Minibinder variants against a Bacteroidales HotDog ACOT-type protein

The target was a HotDog ACOT-type domain-containing protein from Bacteroidales. The site spanned a helix, a neighbouring strand and the loops around them, and the binder was a 71-residue miniprotein. All structures and binding effects described here were computed, and none was measured.

Target sequence: MALEKVINYKMIKSEDLNHHGTLFAGRCSEWFVETSFIAAGSRLNPKHIVCLKVHGLEFLHPMRLGNILGFESSIVHVGRTTLTVYTKIHEINSPNIKRLDGFITFCYVDNESKSTPHNLTLEFSTEEEKHLHERAANLMQSRD

Starting binder: GPELRMKLMELIVAAAIATFEATGKKHIFDFDASPENVTDEVFEKFLKIFKDLGETELYEQLKEVKKEMLN

Predicted starting complex, target first:
């Protein structure tokens, strides 16, 4: 299957800022995890998806500027019972400048909350997709 | 349940973001929320981070998650 990208845009309002004028960390994390979960849930029943790990979360630029943030998520690696989603954050007018990115791994479970095969497969059409897949695979292999 | 684990991950990621905002130190962050790794010691670590950063609302949210997951 080709990678499906989920893109969410969030307008930062004054109630979303802390007293230093930067985005409240709890708000940003909620949006980051939510967009990642939506990417996983776009292919599988959301009731059967459990969050396991965050990996390679990398902070590049503070999120105190820009009125609208873009959250881009895609499934970049699948195991037998797992899916790994890559998410990056950019400002809408500077889409090539990452503010934060990282990987979240979810587990697919049955009605008894036990790990179960999801039967998804991925196909990659670009070198960027292949490199994200390889980054995710290395993180799964080395992070246990 | 799954909702509770998702809330935990949101709070853990929030702790990482808040630490970056406070220190400006670029770093790579990992966290494994598998049940065997979700212990009293892990909760106390992140509660201290929120307390030290003055993140009162996040501190209280994490306390509630700890209560529900470890009780």
């Amino acid at each position: 299957m080709a990678l499906e990208k989920v893109i969410n845009y969030k307008m930062i309002k004054s109630e979303d800022l802390n007293h230093h004028g930067t985005l409240f960390a709890g708000r940003c994390s909620e949006w980051f995890v939510e967009t990642s979960f939506i990417a996983a849930g776009s292919r599988l029943n959301p009731k059967h998806i459990v969050c396991l790990k965050v990996h390679g979360l990398e902070f590049l630029h503070p999120m105190r500027l820009g009125n609208i943030l873009g959250f881009e998520s895609s499934i970049v690696h699948v195991g037998r019972t797992t899916l790994t989603v890559y998410t990056k954050i950019h400002e809408i007018n500077s889409p090539n400048i990452k503010r934060l990115d990282g990987f979240i791994t979810f587990c697919y479970v049955d009605n008894e909350s036990k790990s179960t095969p999801h039967n998804l497969t991925l196909e990659f059409s670009t070198e960027e997709e292949k490199h994200l897949h390889e980054r995710a695979a290395n993180l799964m292999q080395s992070r246990d | 349940g799954p909702e509770l684990r998702m809330k935990l991950m949101e709070l853990i990621v929030a702790a990482a973001i808040a630490t970056f905002e406070a220190t400006g130190k670029k770093h790579i962050f990992d966290f494994d929320a598998s049940p065997e790794n979700v212990t009293d010691e892990v909760f106390e670590k992140f509660l201290k981070i929120f307390k030290d950063l003055g993140e009162t609302e996040l501190y209280e949210q994490l306390k509630e998650v700890k209560k529900e997951m470890l009780n």

The binder's first helix lay across the target's helix, from Ala25 to Phe37, and reached target Phe59 and His61. Binder residues 29 to 33 formed backbone hydrogen bonds along the target's Leu52 to Leu57 stretch. Each variant was made from, and compared with, the best design so far, called the parent.

Met9Tyr was predicted to impair binding severely. In the parent, Met9 lay against target Cys51, Lys53 and Val54. Tyrosine kept those neighbours and added hydrogen bonds to the backbone of Cys51 and Leu52, but binder Arg5 lost target Val50 and binder Phe29 lost target Val54. The rigid ring may have fitted less well than a flexible methionine.

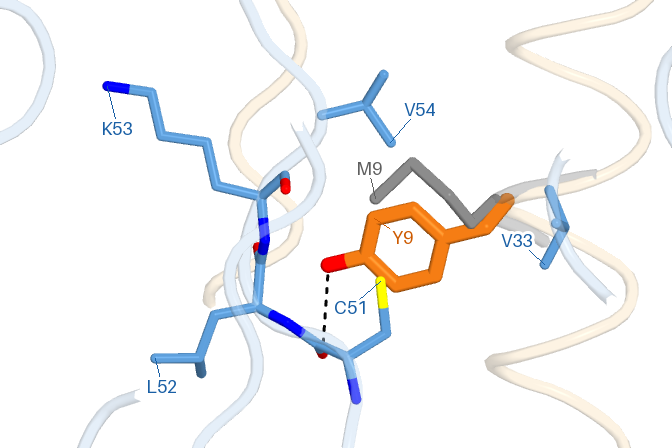
Met9Tyr beside target Cys51, Leu52, Lys53 and Val54, with the old side chain gray, the new one orange and target residues blue. In every panel, a dashed line is a polar contact in that particular model; the text follows the consensus of the predictions, so the two can differ.

With Met9Gln and Glu21Ala, predicted affinity fell steeply. Gln9 hydrogen-bonded to the target's Leu52 backbone but gave up Lys53, and binder Phe29 lost part of its hold on the strand. Ala21 dropped a marginal contact with target Thr22. The swaps were not separated, though both replacements of Met9 suggested that new hydrogen bonds were a poor trade for its nonpolar fit.

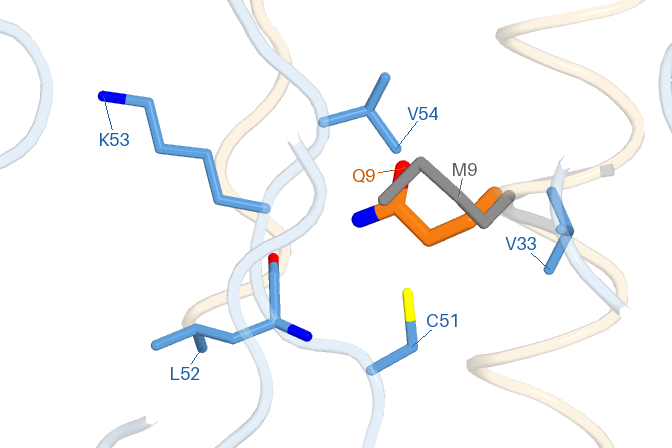
Met9Gln with target Val33 and Cys51 to Val54.

Lys26Pro left predicted binding essentially unchanged. The lysine had rested against target Glu58 and Leu60, whereas proline only grazed Phe59. Those loop contacts apparently contributed little, and the parent was kept.

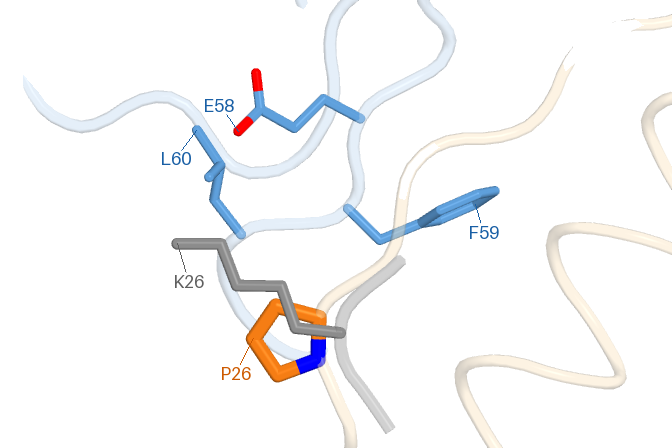
Lys26Pro near target Glu58, Phe59 and Leu60.

The variant with Arg5Met and Asp32Lys underperformed in silico. Arg5 had touched target Val50 and hydrogen-bonded to the Cys51 backbone, a bond that methionine's side chain could not replace. Lys32 reached target Asp144 but stayed beside target Lys53, putting a positive charge where a negative one had been. Either change could have been responsible.

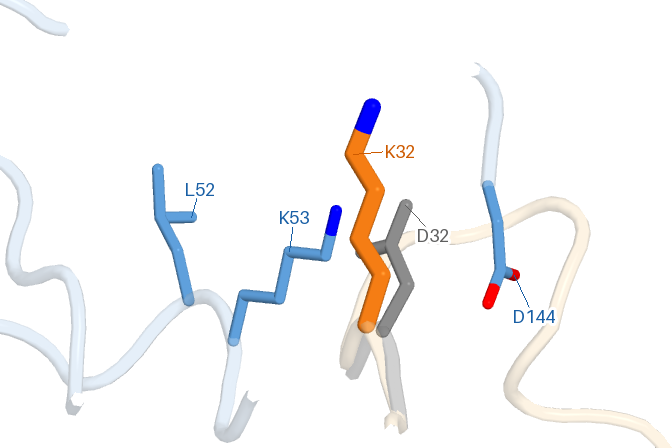
Asp32Lys with target Leu52, Lys53 and Asp144.

Glu10Asp together with Phe31Arg brought a large drop in predicted affinity. The shorter Asp10 kept the backbone hydrogen bond to target Ser29 and the contact with Val33, but no longer reached Glu30. Position 31 lost its backbone bond to target Val54, which paired with binder Ala33 instead. This suggested that the binder's strand had slipped out of register.

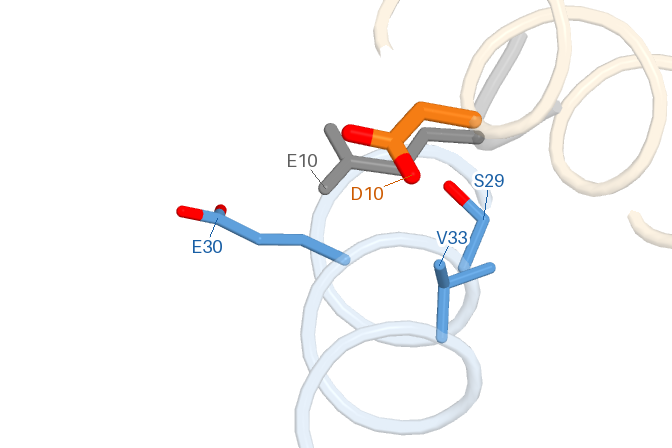
Glu10Asp beside target Ser29, Glu30 and Val33.

Ala33Pro was predicted to impair binding. Alanine had made a backbone hydrogen bond with target Leu52, while proline merely leaned against Leu52 and Lys53. Proline has no amide hydrogen and restricts the backbone, which probably explained the broken pairing.

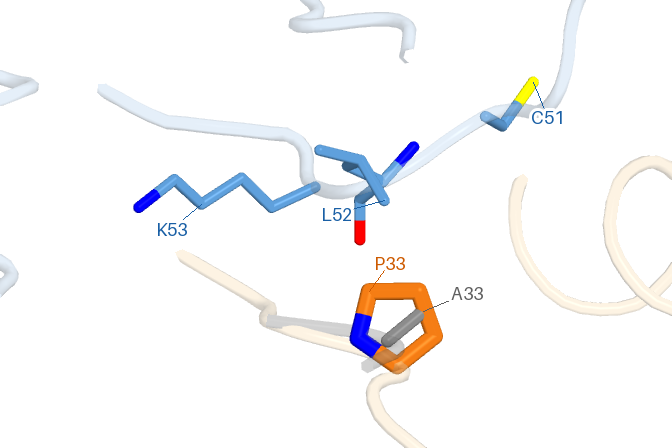
Ala33Pro with target Cys51, Leu52 and Lys53.

Predicted affinity fell for the combination of Glu10Arg, Lys26Gln and Phe31Glu. Arg10 preserved the glutamate's contacts, and Gln26 exchanged target Glu58 and Leu60 for a hydrogen bond to the Phe59 backbone. Glu31 had no lasting contact, and target Val54 again paired with binder Ala33. Opposite charges at position 31 had thus accompanied the same shift, hinting that the aromatic residue helped position the strand.

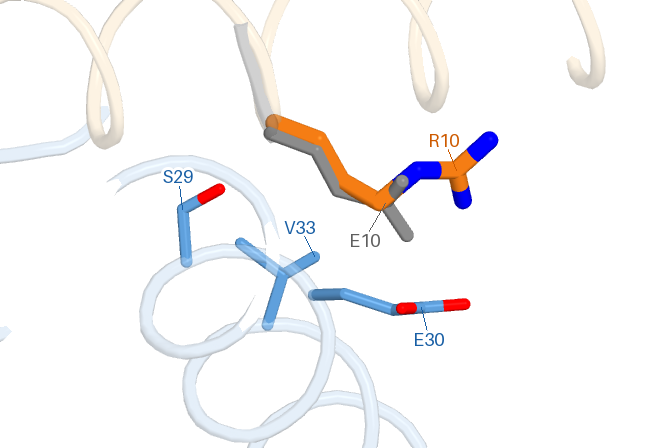
Glu10Arg near target Ser29, Glu30 and Val33.

The Glu10Tyr and Ile17Arg variant underperformed the parent in silico. Tyr10 touched the same residues as glutamate. Ile17 had nestled among target Ala25, Cys28, Ser29, Phe59 and Leu100, and arginine let go of Ser29 and Leu100 while hydrogen-bonding to the His61 backbone. A charge in this largely nonpolar patch was the likelier cost, although neither swap was tried alone.

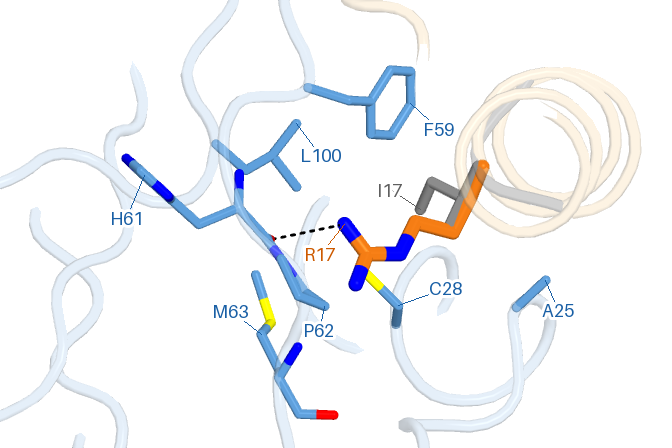
Ile17Arg among target Ala25, Cys28, Phe59, His61 and Leu100.

Arg5Lys, Phe29Lys and Phe31Tyr together made little difference to predicted affinity. Lys5 kept target Val50 but lost the hydrogen bond to Cys51. Positions 29 and 31 both lost their backbone pairing, with Tyr31 only brushing target Lys53 and Val54. New contacts from binder Met9 to target Val33 and Ile104, and from binder Ile12 to Val54, may have compensated, but the contacts did not fully explain the tolerance. The swaps were not retained.

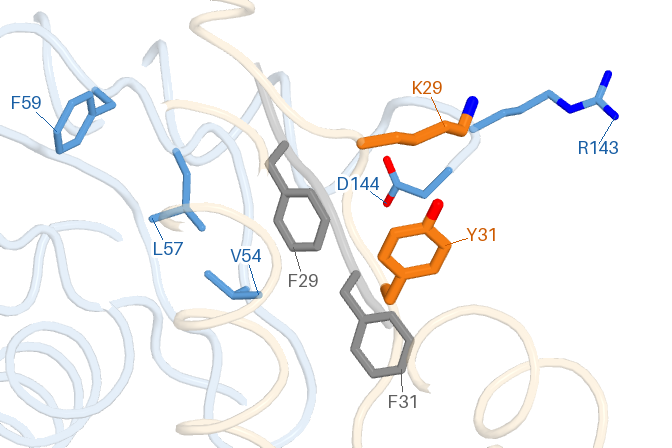
Phe29Lys and Phe31Tyr with target Val54, Leu57, Phe59, Arg143 and Asp144.

Phe29Leu performed on a par with the parent in silico and was not adopted. Like phenylalanine, leucine touched target Val54 and Leu57 and kept the backbone bonds with Gly56 and Leu57. An aromatic ring therefore seemed unnecessary here.

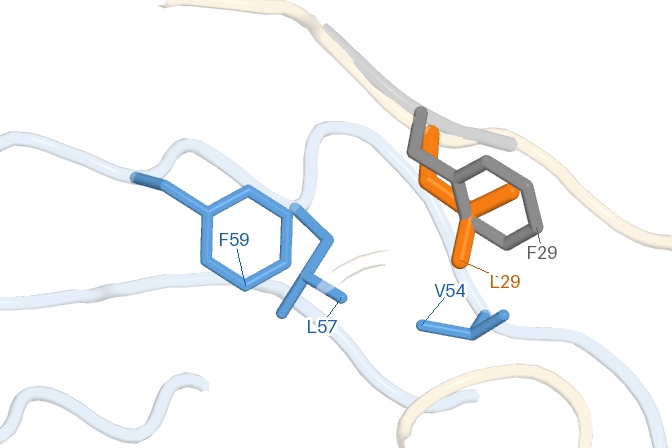
Phe29Leu beside target Val54, Leu57 and Phe59.

Ala14Val with Ala16Ile was predicted to impair binding greatly. Ala14 had touched only target Ala25, whereas valine also met Gly26 and Ser29. Ile16 contacted target Leu57 in place of Phe59. Both swaps put β-branched side chains, which suit helices less well than alanine, on the binding helix, and crowding was also plausible.

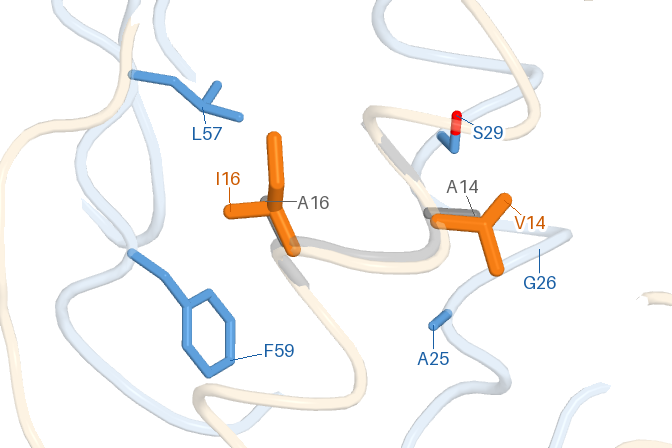
Ala14Val and Ala16Ile with target Ala25, Gly26, Ser29, Leu57 and Phe59.

Phe20Trp was predicted to improve binding. Phenylalanine had covered target Phe59 and His61, and the larger indole extended to Pro62, probably burying more of this loop. Binder Glu21 also gained a hydrogen bond to target Asn18, and binder Phe29 reached target Phe59. This variant became the parent.

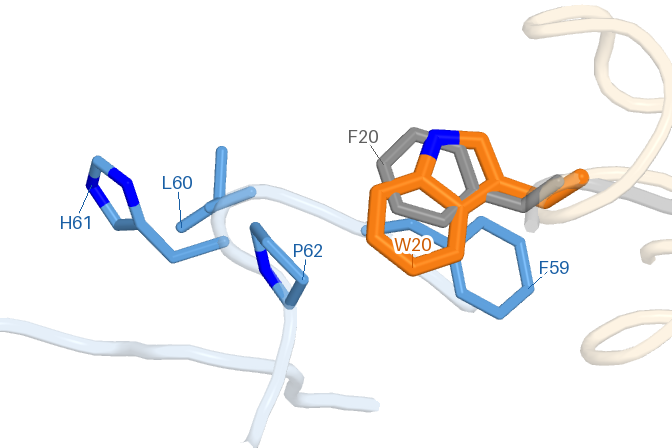
Phe20Trp against target Phe59, Leu60, His61 and Pro62.

Predicted affinity rose with Val13Ile, Glu21Gln and Asp30Glu. Ile13 had the same target neighbours as valine, namely Ser29, Val54 and Leu57, and its extra carbon may have filled the space better. Gln21 hydrogen-bonded to the target's Leu23 backbone instead of Asn18. Glu30 stayed against target His55 but lost aspartate's bond to the Gly56 backbone. No swap could be credited individually, and all three were carried forward.

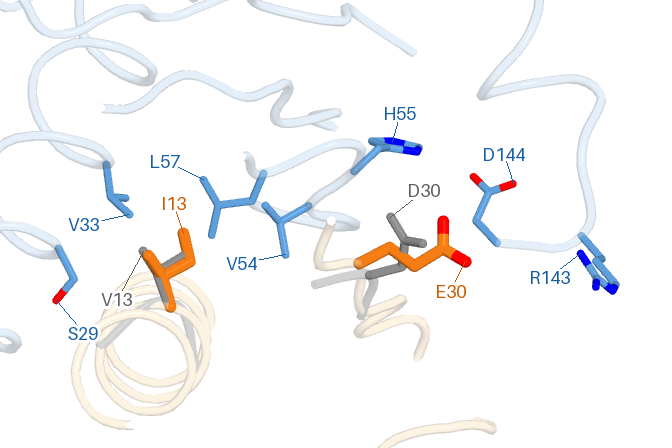
Val13Ile and Asp30Glu with target Ser29, Val33, Val54, His55 and Leu57.

The Ile13Phe and Ala14Leu variant underperformed badly in silico. The complex could not be modelled with confidence, so there were no new contacts to compare. In the parent, Ile13 sat between the target's helix and strand, and Ala14 faced target Ala25. Enlarging both may have kept the binder's helix from seating.

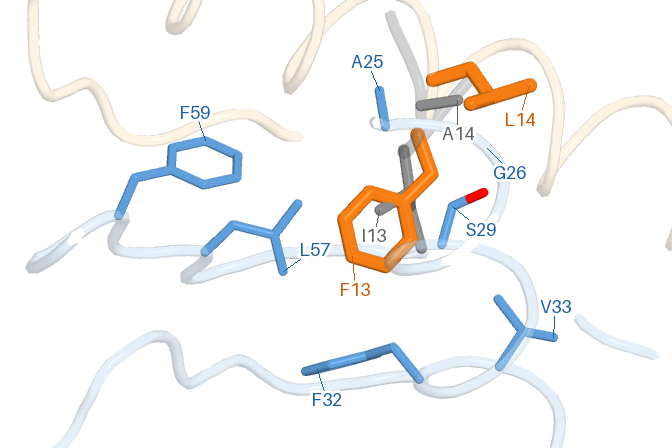
Ile13Phe and Ala14Leu with target Ala25, Gly26, Ser29, Phe32, Val33, Leu57 and Phe59.

Glu10Arg with Trp20Val had no clear effect on predicted binding, and the parent stayed. Arg10 again matched the glutamate's contacts. Val20 kept only target Phe59, giving up Leu60, His61 and Pro62. Given the earlier gain from tryptophan, a more favorable charge beside target Glu30 may have offset that loss, but arginine was never tested alone.

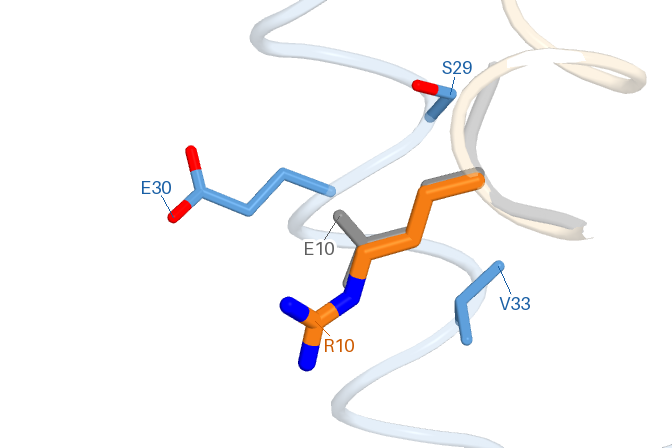
Glu10Arg with target Ser29, Glu30 and Val33.

Predicted affinity held steady with Ala14Ser and Lys26Met, and neither was kept. Serine retained alanine's contact with target Ala25 and added a hydrogen bond to Ser29. Met26 settled against target Phe59, which lysine had only skimmed. The tolerance of serine, unlike the variants containing valine or leucine, suggested that size mattered more than polarity at position 14.

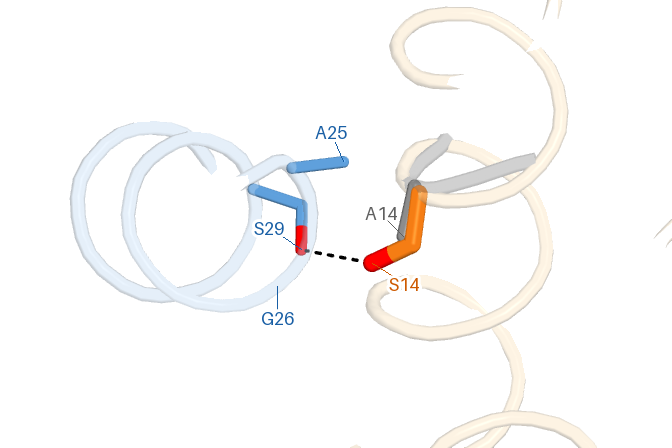
Ala14Ser beside target Ala25, Gly26 and Ser29.

The variant with Phe29Asp and Ala33Met outperformed the parent in silico, and both swaps were kept. Asp29 gave up the ring's contacts with target Val54, Leu57 and Phe59 but preserved the backbone bonds with Gly56 and Leu57. Met33 kept the backbone bond with target Leu52 and added side-chain contact with Cys51 and Leu52. Binder Ile13 meanwhile exchanged target Leu57 for Phe32. Methionine's added nonpolar contact was a plausible source of the gain, though the swaps were not separated.

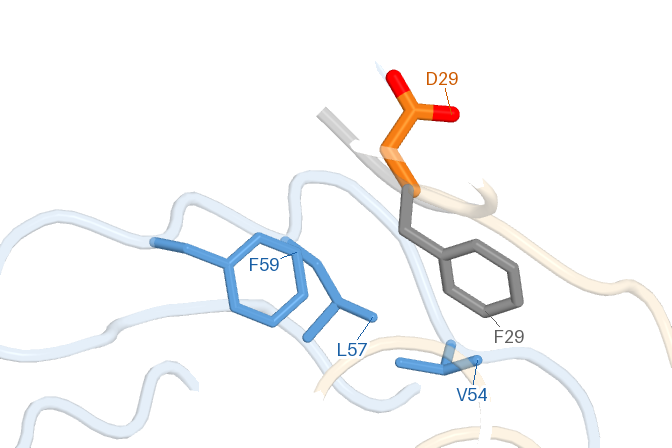
Phe29Asp near target Val54, Leu57 and Phe59.

That variant was the best overall, carrying Val13Ile, Phe20Trp, Glu21Gln, Phe29Asp, Asp30Glu and Ala33Met. Its interface was modelled with confidence, and it was predicted to bind far better than the starting design.

Final binder: GPELRMKLMELIIAAAIATWQATGKKHIDEFDMSPENVTDEVFEKFLKIFKDLGETELYEQLKEVKKEMLN

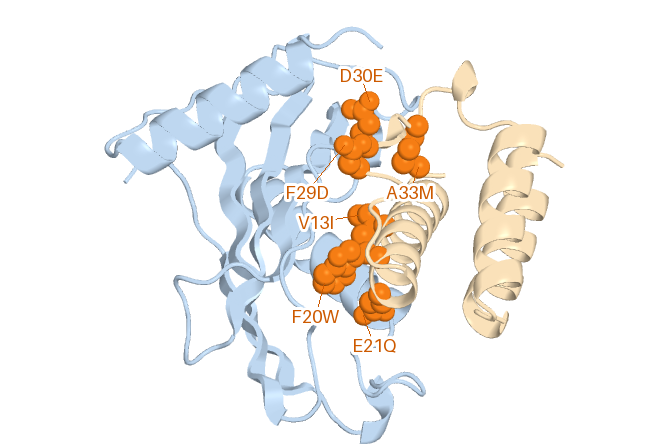
The final complex, with the target pale blue, the binder pale orange and side chains that differ from the start as orange spheres.

The predictions favored a nonpolar helix face on the binder, with side chains sized to each part of the site. That meant flexible Met9 against target Cys51 to Val54, a medium aliphatic residue such as Ile13 between the target's helix and strand, and Ile17 among target Ala25, Cys28, Phe59 and Leu100. Small residues suited positions 14 and 16. Tryptophan at 20 beat phenylalanine over target Phe59 to Pro62, the only gain traced to a single swap.

Along the target's strand, the predictions favored backbone pairing from binder positions 29, 31 and 33, with an aromatic residue at 31 and methionine at 33. The side chains at 26 and 29 could vary widely, and position 10 appeared to accept arginine. Tyrosine at 9 and proline at 33 were unfavorable by themselves. On the weaker evidence of combined swaps, the other choices to avoid were glutamine at 9, an aromatic ring at 13, added bulk at 14 or 16, a charge at 17 or 31, and methionine at 5 together with lysine at 32.